Editing a minibinder against a Thermus YbjN domain-containing protein

The target is a YbjN domain-containing protein from Thermus.

Target sequence: MNGQMEPLSQERIDRHLKRMGLKVLKNPEDGQSLVLLKEDTRATALVVVAAEGSDSHILSVIAKIENVPPLGTEELLKRANDWNNEHRWPRAFVGEGGLYADFHVDLEKGVSEEQLRNFLLTAFLSLSRLLRWLEGMGEPDLVQLLRLLGLREE

Starting binder sequence: MISMREFVKKYKEVYKKNLDEDDMELIKEIGEVILKSLEENGDEEELEEIEEVIEEPGDEDDEDDIYIALALILYLVYKKIKEIKELIFGYR

Backbone model:
């Protein structure tokens, strides 16, 4: 990966989100991007994607998972822990209002176009898998997903 | 963070100028997701406030009502996410 490293910015993030075919709604207070992520599932994700930190160098993807089947708090905590034990991304956790997931990368020294795309793909594909997993749906084409991830794990 | 009333007053006009039909559909879809979630698990006080704004979009035949509802929906989403960010990052 010898792509040119450039500073992270919200503009670069938004450009990649558009290339991924995601519809983005901007927060006018801070310019952060909101994405509604839907699968063929009851649960959906409201995802905020932003360049965070005092120098805007942290890629931050935070999702609130809506319409999770009703579970008690103890059961939801166990589900989140089970997910985390079996998956590298995203982190799943329970906060006020229910289930959340997140993915963060410190990019203080910049990021290439290819690496930024790969981080965003990882965040959104793993969120899609989380949504499907919550309803007991099988993995989509797992062999293809592992190939895509293997190309980026190096 | 500014209040809900201040956010709606400030951004109603911004959205009126800048949202296209695709954005409006996205916000309505997000609103339906949030409303369903709040009806199942929500604070009755928040539900009442949201329902008052959403229930009457265009009842006064006024495009401003739609933009008020859209601003309100976005405020609630952003506030919730900001609160979680503060827990994760401390001050950020």
């Amino acid at each position: 990966m010898n792509g040119q490293m450039e500073p992270l910015s919200q503009e670069r993030i938004d450009r990649h989100l558009k290339r991924m075919g995601l519809k983005v709604l901007k927060n006018p207070e801070d310019g952060q991007s909101l994405v509604l992520l839907k699968e063929d599932t009851r649960a959906t994700a409201l995802v905020v994607v932003a360049a965070e930190g005092s120098d805007s160098h942290i890629l931050s993807v935070i999702a609130k998972i809506e319409n999770v089947p009703p579970l008690g708090t103890e059961e939801l905590l166990k589900r989140a822990n089970d997910w985390n034990n079996e998956h590298r991304w995203p982190r799943a956790f329970v906060g006020e209002g229910g289930l959340y997931a997140d993915f963060h990368v410190d990019l203080e020294k910049g990021v290439s176009e290819e690496q930024l795309r790969n981080f965003l793909l990882t965040a959104f594909l793993s969120l899609s898998r989380l949504l499907r997993w919550l309803e007991g749906m099988g993995e989509p084409d797992l062999v293809q997903l592992l190939r895509l991830l293997g190309l980026r794990e190096e | 963070m500014i209040s809900m009333r201040e956010f709606v007053k400030k951004y109603k006009e911004v959205y009126k100028k800048n949202l296209d039909e695709d954005d409006m559909e996205l916000i309505k879809e997000i609103g339906e997701v949030i409303l369903k979630s709040l009806e199942e698990n929500g604070d009755e006080e928040e539900l009442e406030e949201i329902e008052e704004v959403i229930e009457e979009p265009g009842d006064e035949d006024d495009e401003d009502d739609i933009y008020i509802a859209l601003a309100l929906i976005l405020y609630l989403v952003y506030k919730k996410i900001k609160e979680i960010k503060e827990l994760i990052f401390g001050y950020r």

All structures here, and all verdicts on whether an edit strengthens, weakens or preserves binding, are computed rather than measured.

The first design makes the edit F89L in the binder's fourth helix, where the phenylalanine rests against the target's H104. In a word, the prediction is neutral, and the starting sequence remains the current lead. The leucine only grazes the target's E52, which suggests that the ring's contact with H104 contributes little.

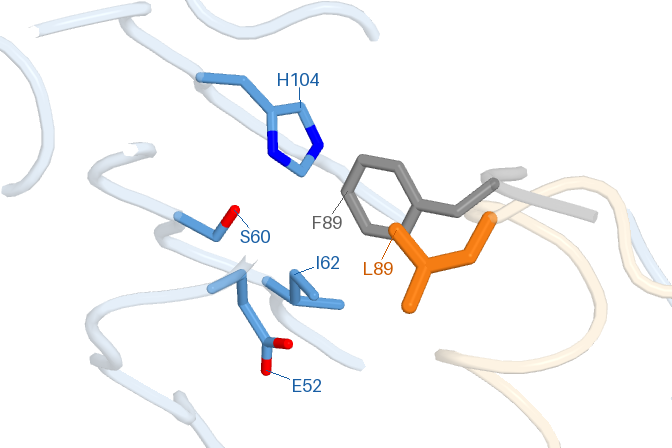
F89L, with the old side chain in gray, the new one in orange, and target residues E52, S60, I62 and H104 in blue. Here and below, any dashes link polar atoms that lie close in one sampled model; some don't hold up in repeat predictions, and the text doesn't count them.

In the binder's second helix, E29D shortens a glutamate that lies against the target's L36 and forms a salt bridge with its K38. The variant's predicted affinity is maintained, and the edit is not kept. Aspartate has the same charge but less reach, missing the bridge and only brushing L36, so this ion pair appears dispensable.

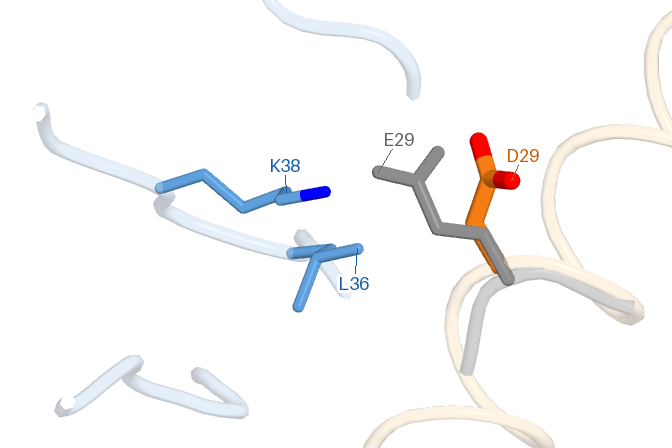
E29D beside target residues L36 and K38.

Y15P replaces a tyrosine in the binder's first helix that has only marginal contact with the target's P28. Carrying it, the binder is predicted to be weaker than the current lead. The proline makes no lasting contact with the target. With so little contact to lose, the likelier cost is to the helix, since proline lacks the amide hydrogen needed for helical hydrogen bonding.

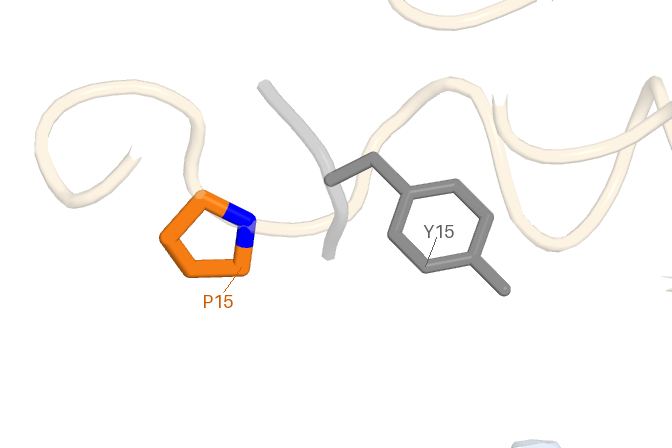
Y15P, with the old binder overlaid on the new pose and no target residue near enough to draw.

Y15F removes just the hydroxyl from the same tyrosine, at the fringe of the target's P28. This design likely ranks alongside the current lead, which stays. Phenylalanine also has no lasting target contact, while binder I84 gains the target's I62 and K64 and binder L74 leaves its L25. That this is tolerated supports a backbone explanation for the proline result.

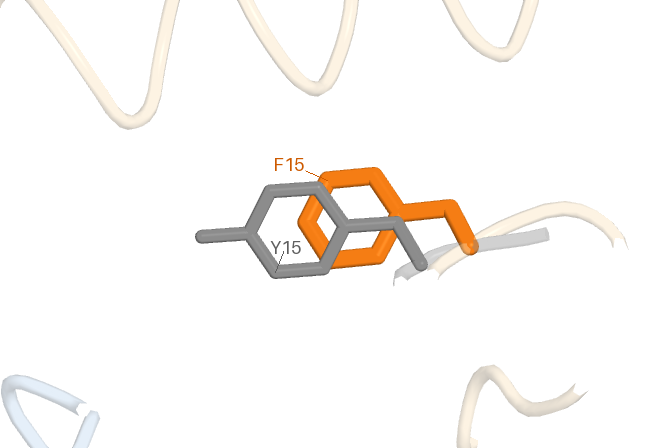
Y15F, with the old binder overlaid on the new pose and no target residue within drawing range.

L74Q puts a polar amide in the binder's fourth helix, in place of a leucine that touches the target's L25. The computed effect is neutral, and the edit is set aside. Glutamine still meets L25, reaches the target's P28 and hydrogen-bonds to the backbone of its K26. Other contacts come and go, with binder K10 losing its salt bridge to the target's E29, so gains and losses may cancel.

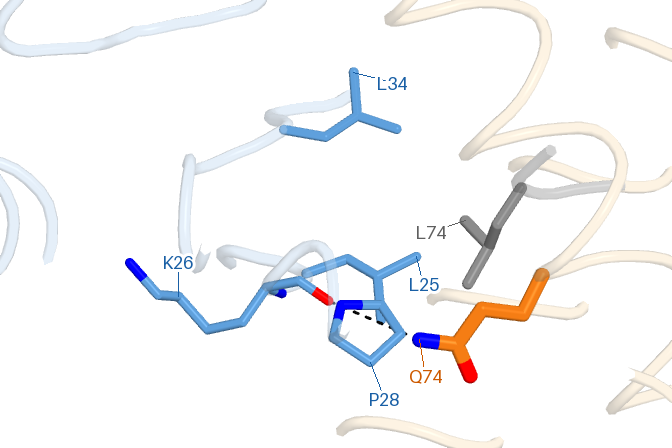
L74Q among target residues L25, K26, P28 and L34.

One turn along, binder Y78 lies against the target's N27 and L34 and hydrogen-bonds to the N27 backbone. With Y78L, predicted affinity increases, and this design becomes the current lead. Leucine retains only the packing against N27, but binder L74 shifts from the target's L25 to P28, and binder K85 gains a salt bridge to the target's D30. A smaller, helix-favoring side chain may let the helix settle in a way that outweighs the lost hydrogen bond.

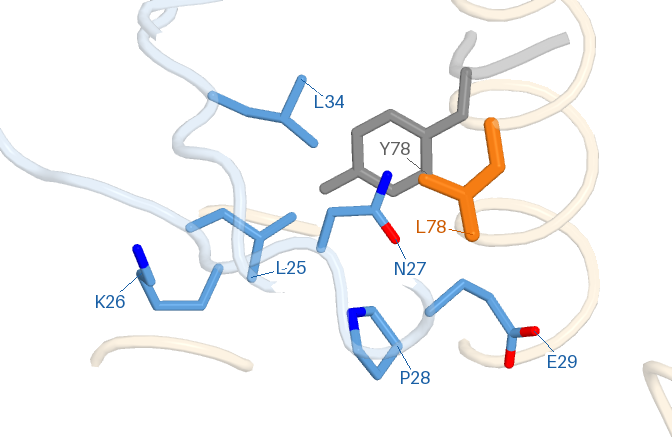
Y78L with the target stretch from L25 to E29 and target L34.

With Y78L carried forward, K80Q removes the charge of a binder lysine that runs along the target's K64 and E66 and forms a salt bridge with the latter. The result is predicted to bind no differently from the current lead and is not adopted. Glutamine hydrogen-bonds to K64 instead. Giving up an attraction to E66 may be balanced by that bond and by having one less positive charge near K64.

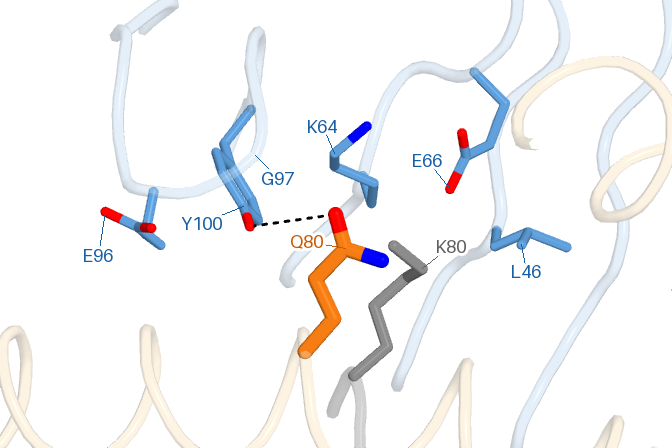
K80Q with nearby target residues, including K64, E66 and Y100.

S37V, in the binder's second helix, replaces a serine that hydrogen-bonds to the target's E66. The design is predicted to rank far below the current lead. Valine makes only glancing contact with E66, and binder K36 comes away from the target's N67. A branched, nonpolar side chain cannot replace the hydroxyl's bond, and it probably fits poorly against this polar patch.

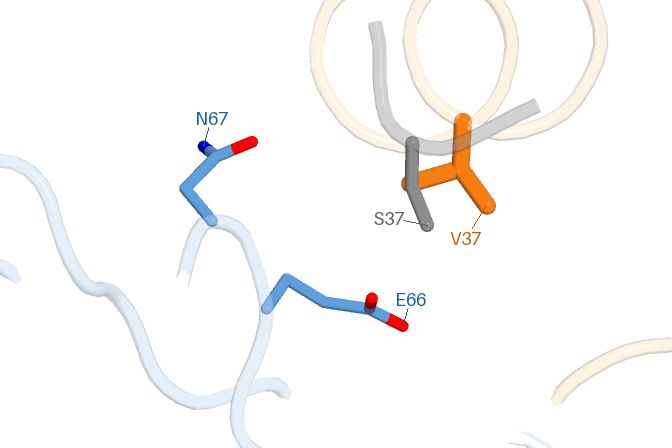
S37V facing target residues E66 and N67.

I27R introduces a long, charged side chain in the same helix, where the binder's isoleucine touches the target's L25. Summed up in a word, the prediction is worse. Arginine still meets L25, although binder D23 no longer does. A charged group is plausibly a poorer neighbor for this hydrophobic residue than a compact hydrocarbon is.

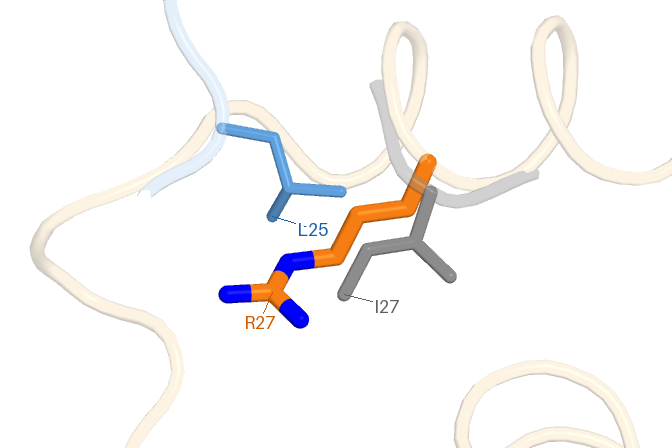
I27R next to target residue L25.

I30T changes a binder isoleucine that sits against L36 and L46 on the target's strands. Predicted affinity decreases sharply. Threonine only skims the target's L34, L36 and L46, and binder D23 again loses the target's L25. Threonine is branched like isoleucine but shorter and polar, so it probably leaves this cluster of leucines poorly covered while offering it a hydroxyl it cannot bond with.

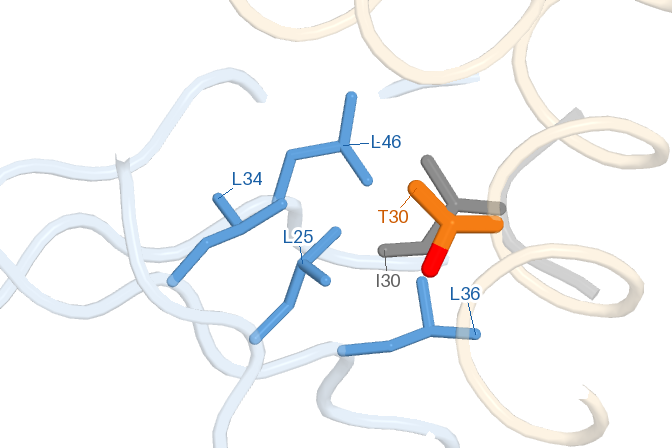
I30T over target leucines L25, L34, L36 and L46.

L26I moves the branch point of a binder side chain that contacts the target's K23, V24 and L25. Carrying it, the binder is expected to be on a par with the current lead, which is retained. Isoleucine touches the same residues, suggesting that either hydrophobic shape serves here.

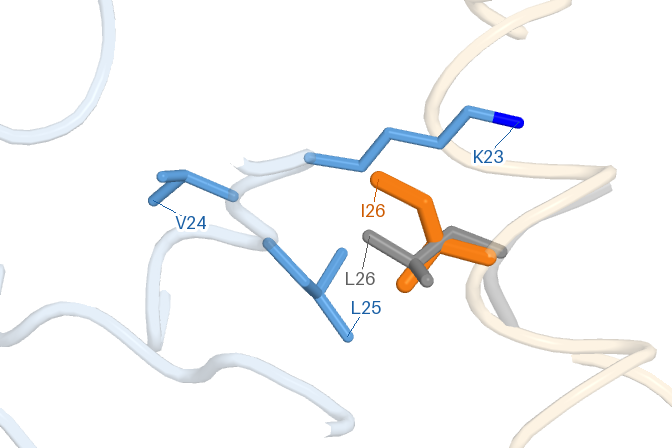
L26I alongside target residues K23, V24 and L25.

Back in the binder's fourth helix, I84A trims an isoleucine that now lies against the target's K64 and Y100. The design is predicted to rank above the current lead and takes its place, so later edits build on Y78L/I84A. Alanine keeps the Y100 contact. Binder E29 gains a salt bridge to the target's K23, while binder K80 comes close to the like-charged K64. Alanine's small size and preference for helices may improve the fit, though the contacts alone do not settle the cause.

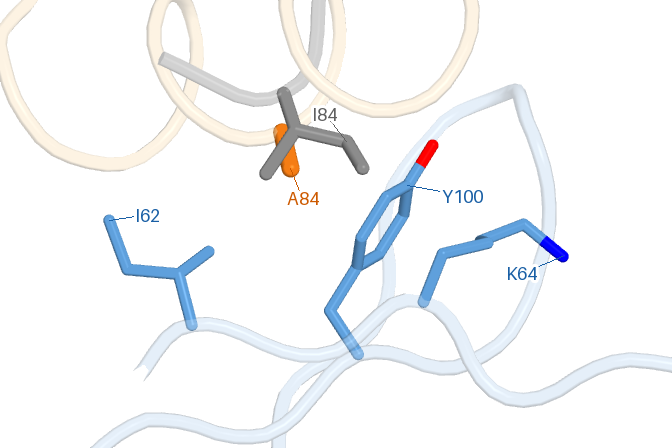
I84A with target residues I62, K64 and Y100.

F89L returns in this new background, where the binder's phenylalanine touches the target's E52 and I62. The computed verdict is again neutral, and F89 stays. Leucine holds both contacts, while binder I81 gains the target's L34 and L46 and other contacts slip. In neither background does an aromatic ring seem necessary here.

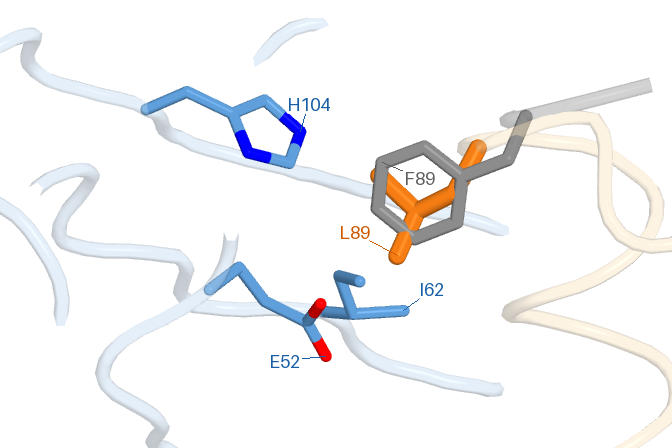
F89L near target residues E52, I62 and H104.

A84P places proline where the binder's alanine meets the target's Y100. The variant's modelled affinity decreases. Proline touches the target's I62 and F93 as well as Y100, but binder K85 loses its salt bridge to the target's E52, and binder L87 leaves the target's G95 and Y100. Proline probably distorts the helix, so that local gains come at the expense of its neighbors.

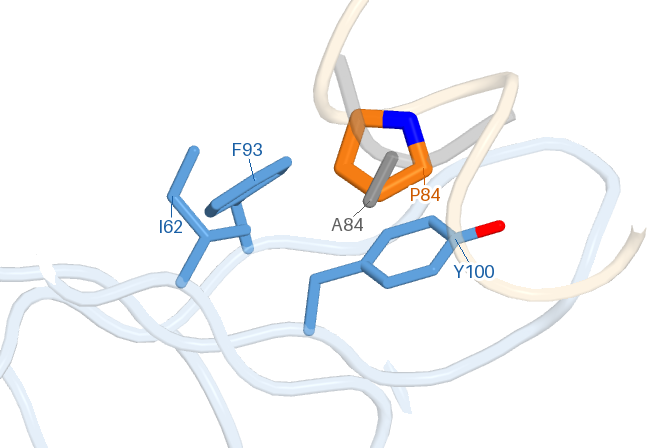
A84P with target residues I62, F93 and Y100.

K85S shortens a binder lysine that forms salt bridges with the target's D30 and E52 and a hydrogen bond with its Q32. This binder is predicted to be weaker than the current lead. Serine makes none of those interactions and only grazes the target's I62. It seems to lack both the reach and the charge that this acidic site favors.

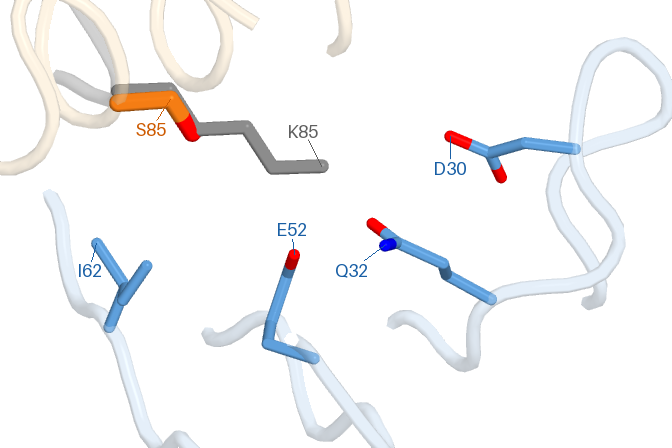
K85S amid target residues D30, Q32, E52 and I62.

I27L revisits the binder isoleucine that rests on the target's L25. The design likely ranks level with the current lead, and the edit is not carried forward. Leucine preserves the contact. Together with the arginine result, this suggests that hydrophobic character matters more here than exact shape.

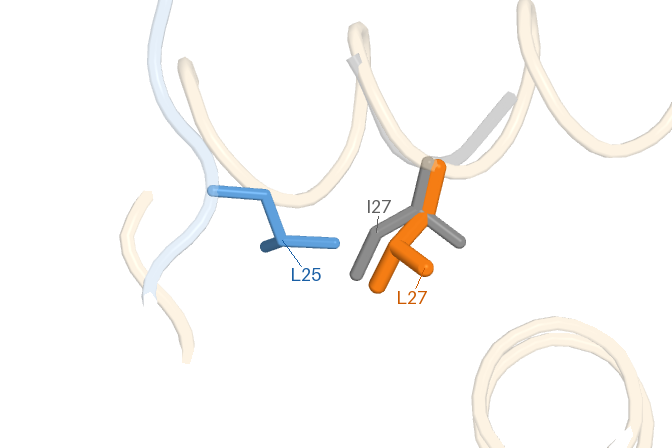
I27L beside target residue L25.

K85N substitutes a neutral amide for the binder lysine that engages the target's D30, Q32 and E52. In a word, the computed outcome is worse. Asparagine, like serine, merely brushes the target's I62, and binder F89 loses touch with E52. The ability to hydrogen-bond is apparently not enough, although neither replacement separates the value of lysine's length from that of its charge.

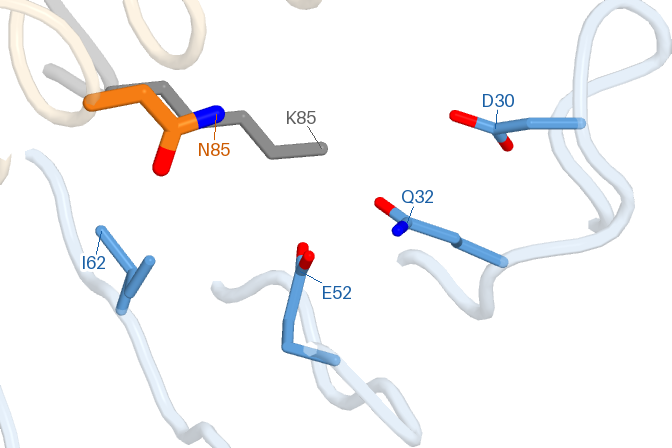
K85N amid target residues D30, Q32, E52 and I62.

I88H puts a polar ring in place of a binder isoleucine nestled against the target's I62, F93 and D102. Predicted affinity decreases. Histidine leaves those residues to contact and hydrogen-bond with the target's H104, and binder E29 loses its bridge to the target's K23. The new bond probably fails to repay the hydrophobic contact given up at I62 and F93.

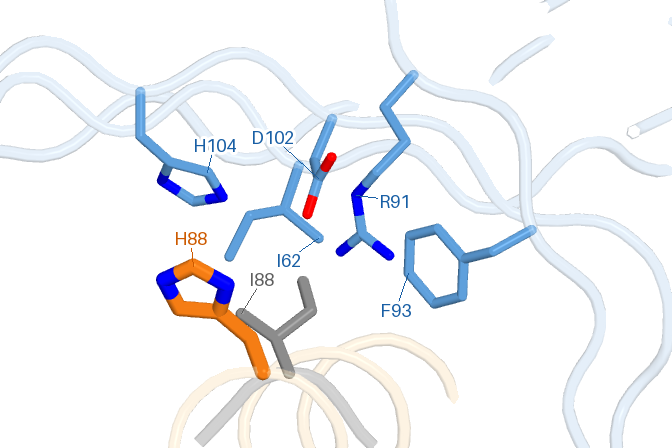
I88H with target residues I62, R91, F93, D102 and H104.

The best design overall carries Y78L/I84A. It is predicted to bind far better than the starting binder, and its interface is modelled with confidence.

Final binder sequence: MISMREFVKKYKEVYKKNLDEDDMELIKEIGEVILKSLEENGDEEELEEIEEVIEEPGDEDDEDDIYIALALILYLVLKKIKEAKELIFGYR

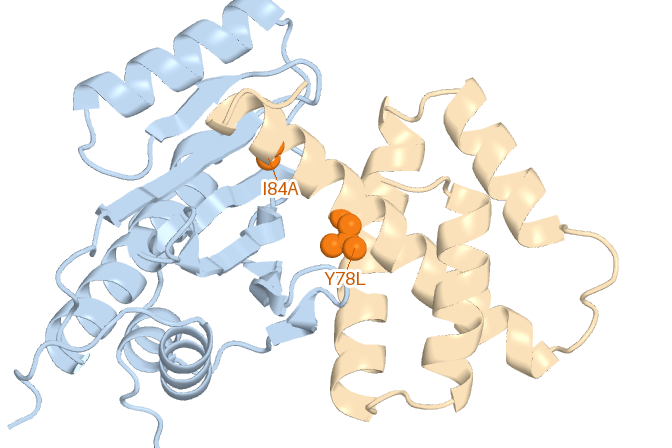
The final complex, with the target in pale blue, the binder in pale orange, and the Y78L/I84A side chains as orange spheres.

Against this target, the predictions favor a binder whose second and fourth helices cover hydrophobic residues on the strands and pair with the polar groups around them. In the second helix, the largest predicted losses point to a substantial hydrophobic side chain at position 30, against the target's L36 and L46, and a small hydrogen-bond donor at 37, facing its E66. Binder positions 26 and 27 accept either leucine or isoleucine beside the target's L25.

In the binder's fourth helix, the predictions prefer leucine to tyrosine at 78 and alanine to isoleucine at 84, so more bulk need not mean a better fit. They favor a long, positive side chain at 85 for the target's D30, Q32 and E52, and a hydrophobic one at 88 for its I62 and F93. Binder positions 29, 74, 80 and 89 tolerate the replacements tried. The edits to avoid, by these predictions, are proline at helical positions 15 and 84, polar or charged residues at 27, 30 and 88, valine at 37, and short neutral residues at 85.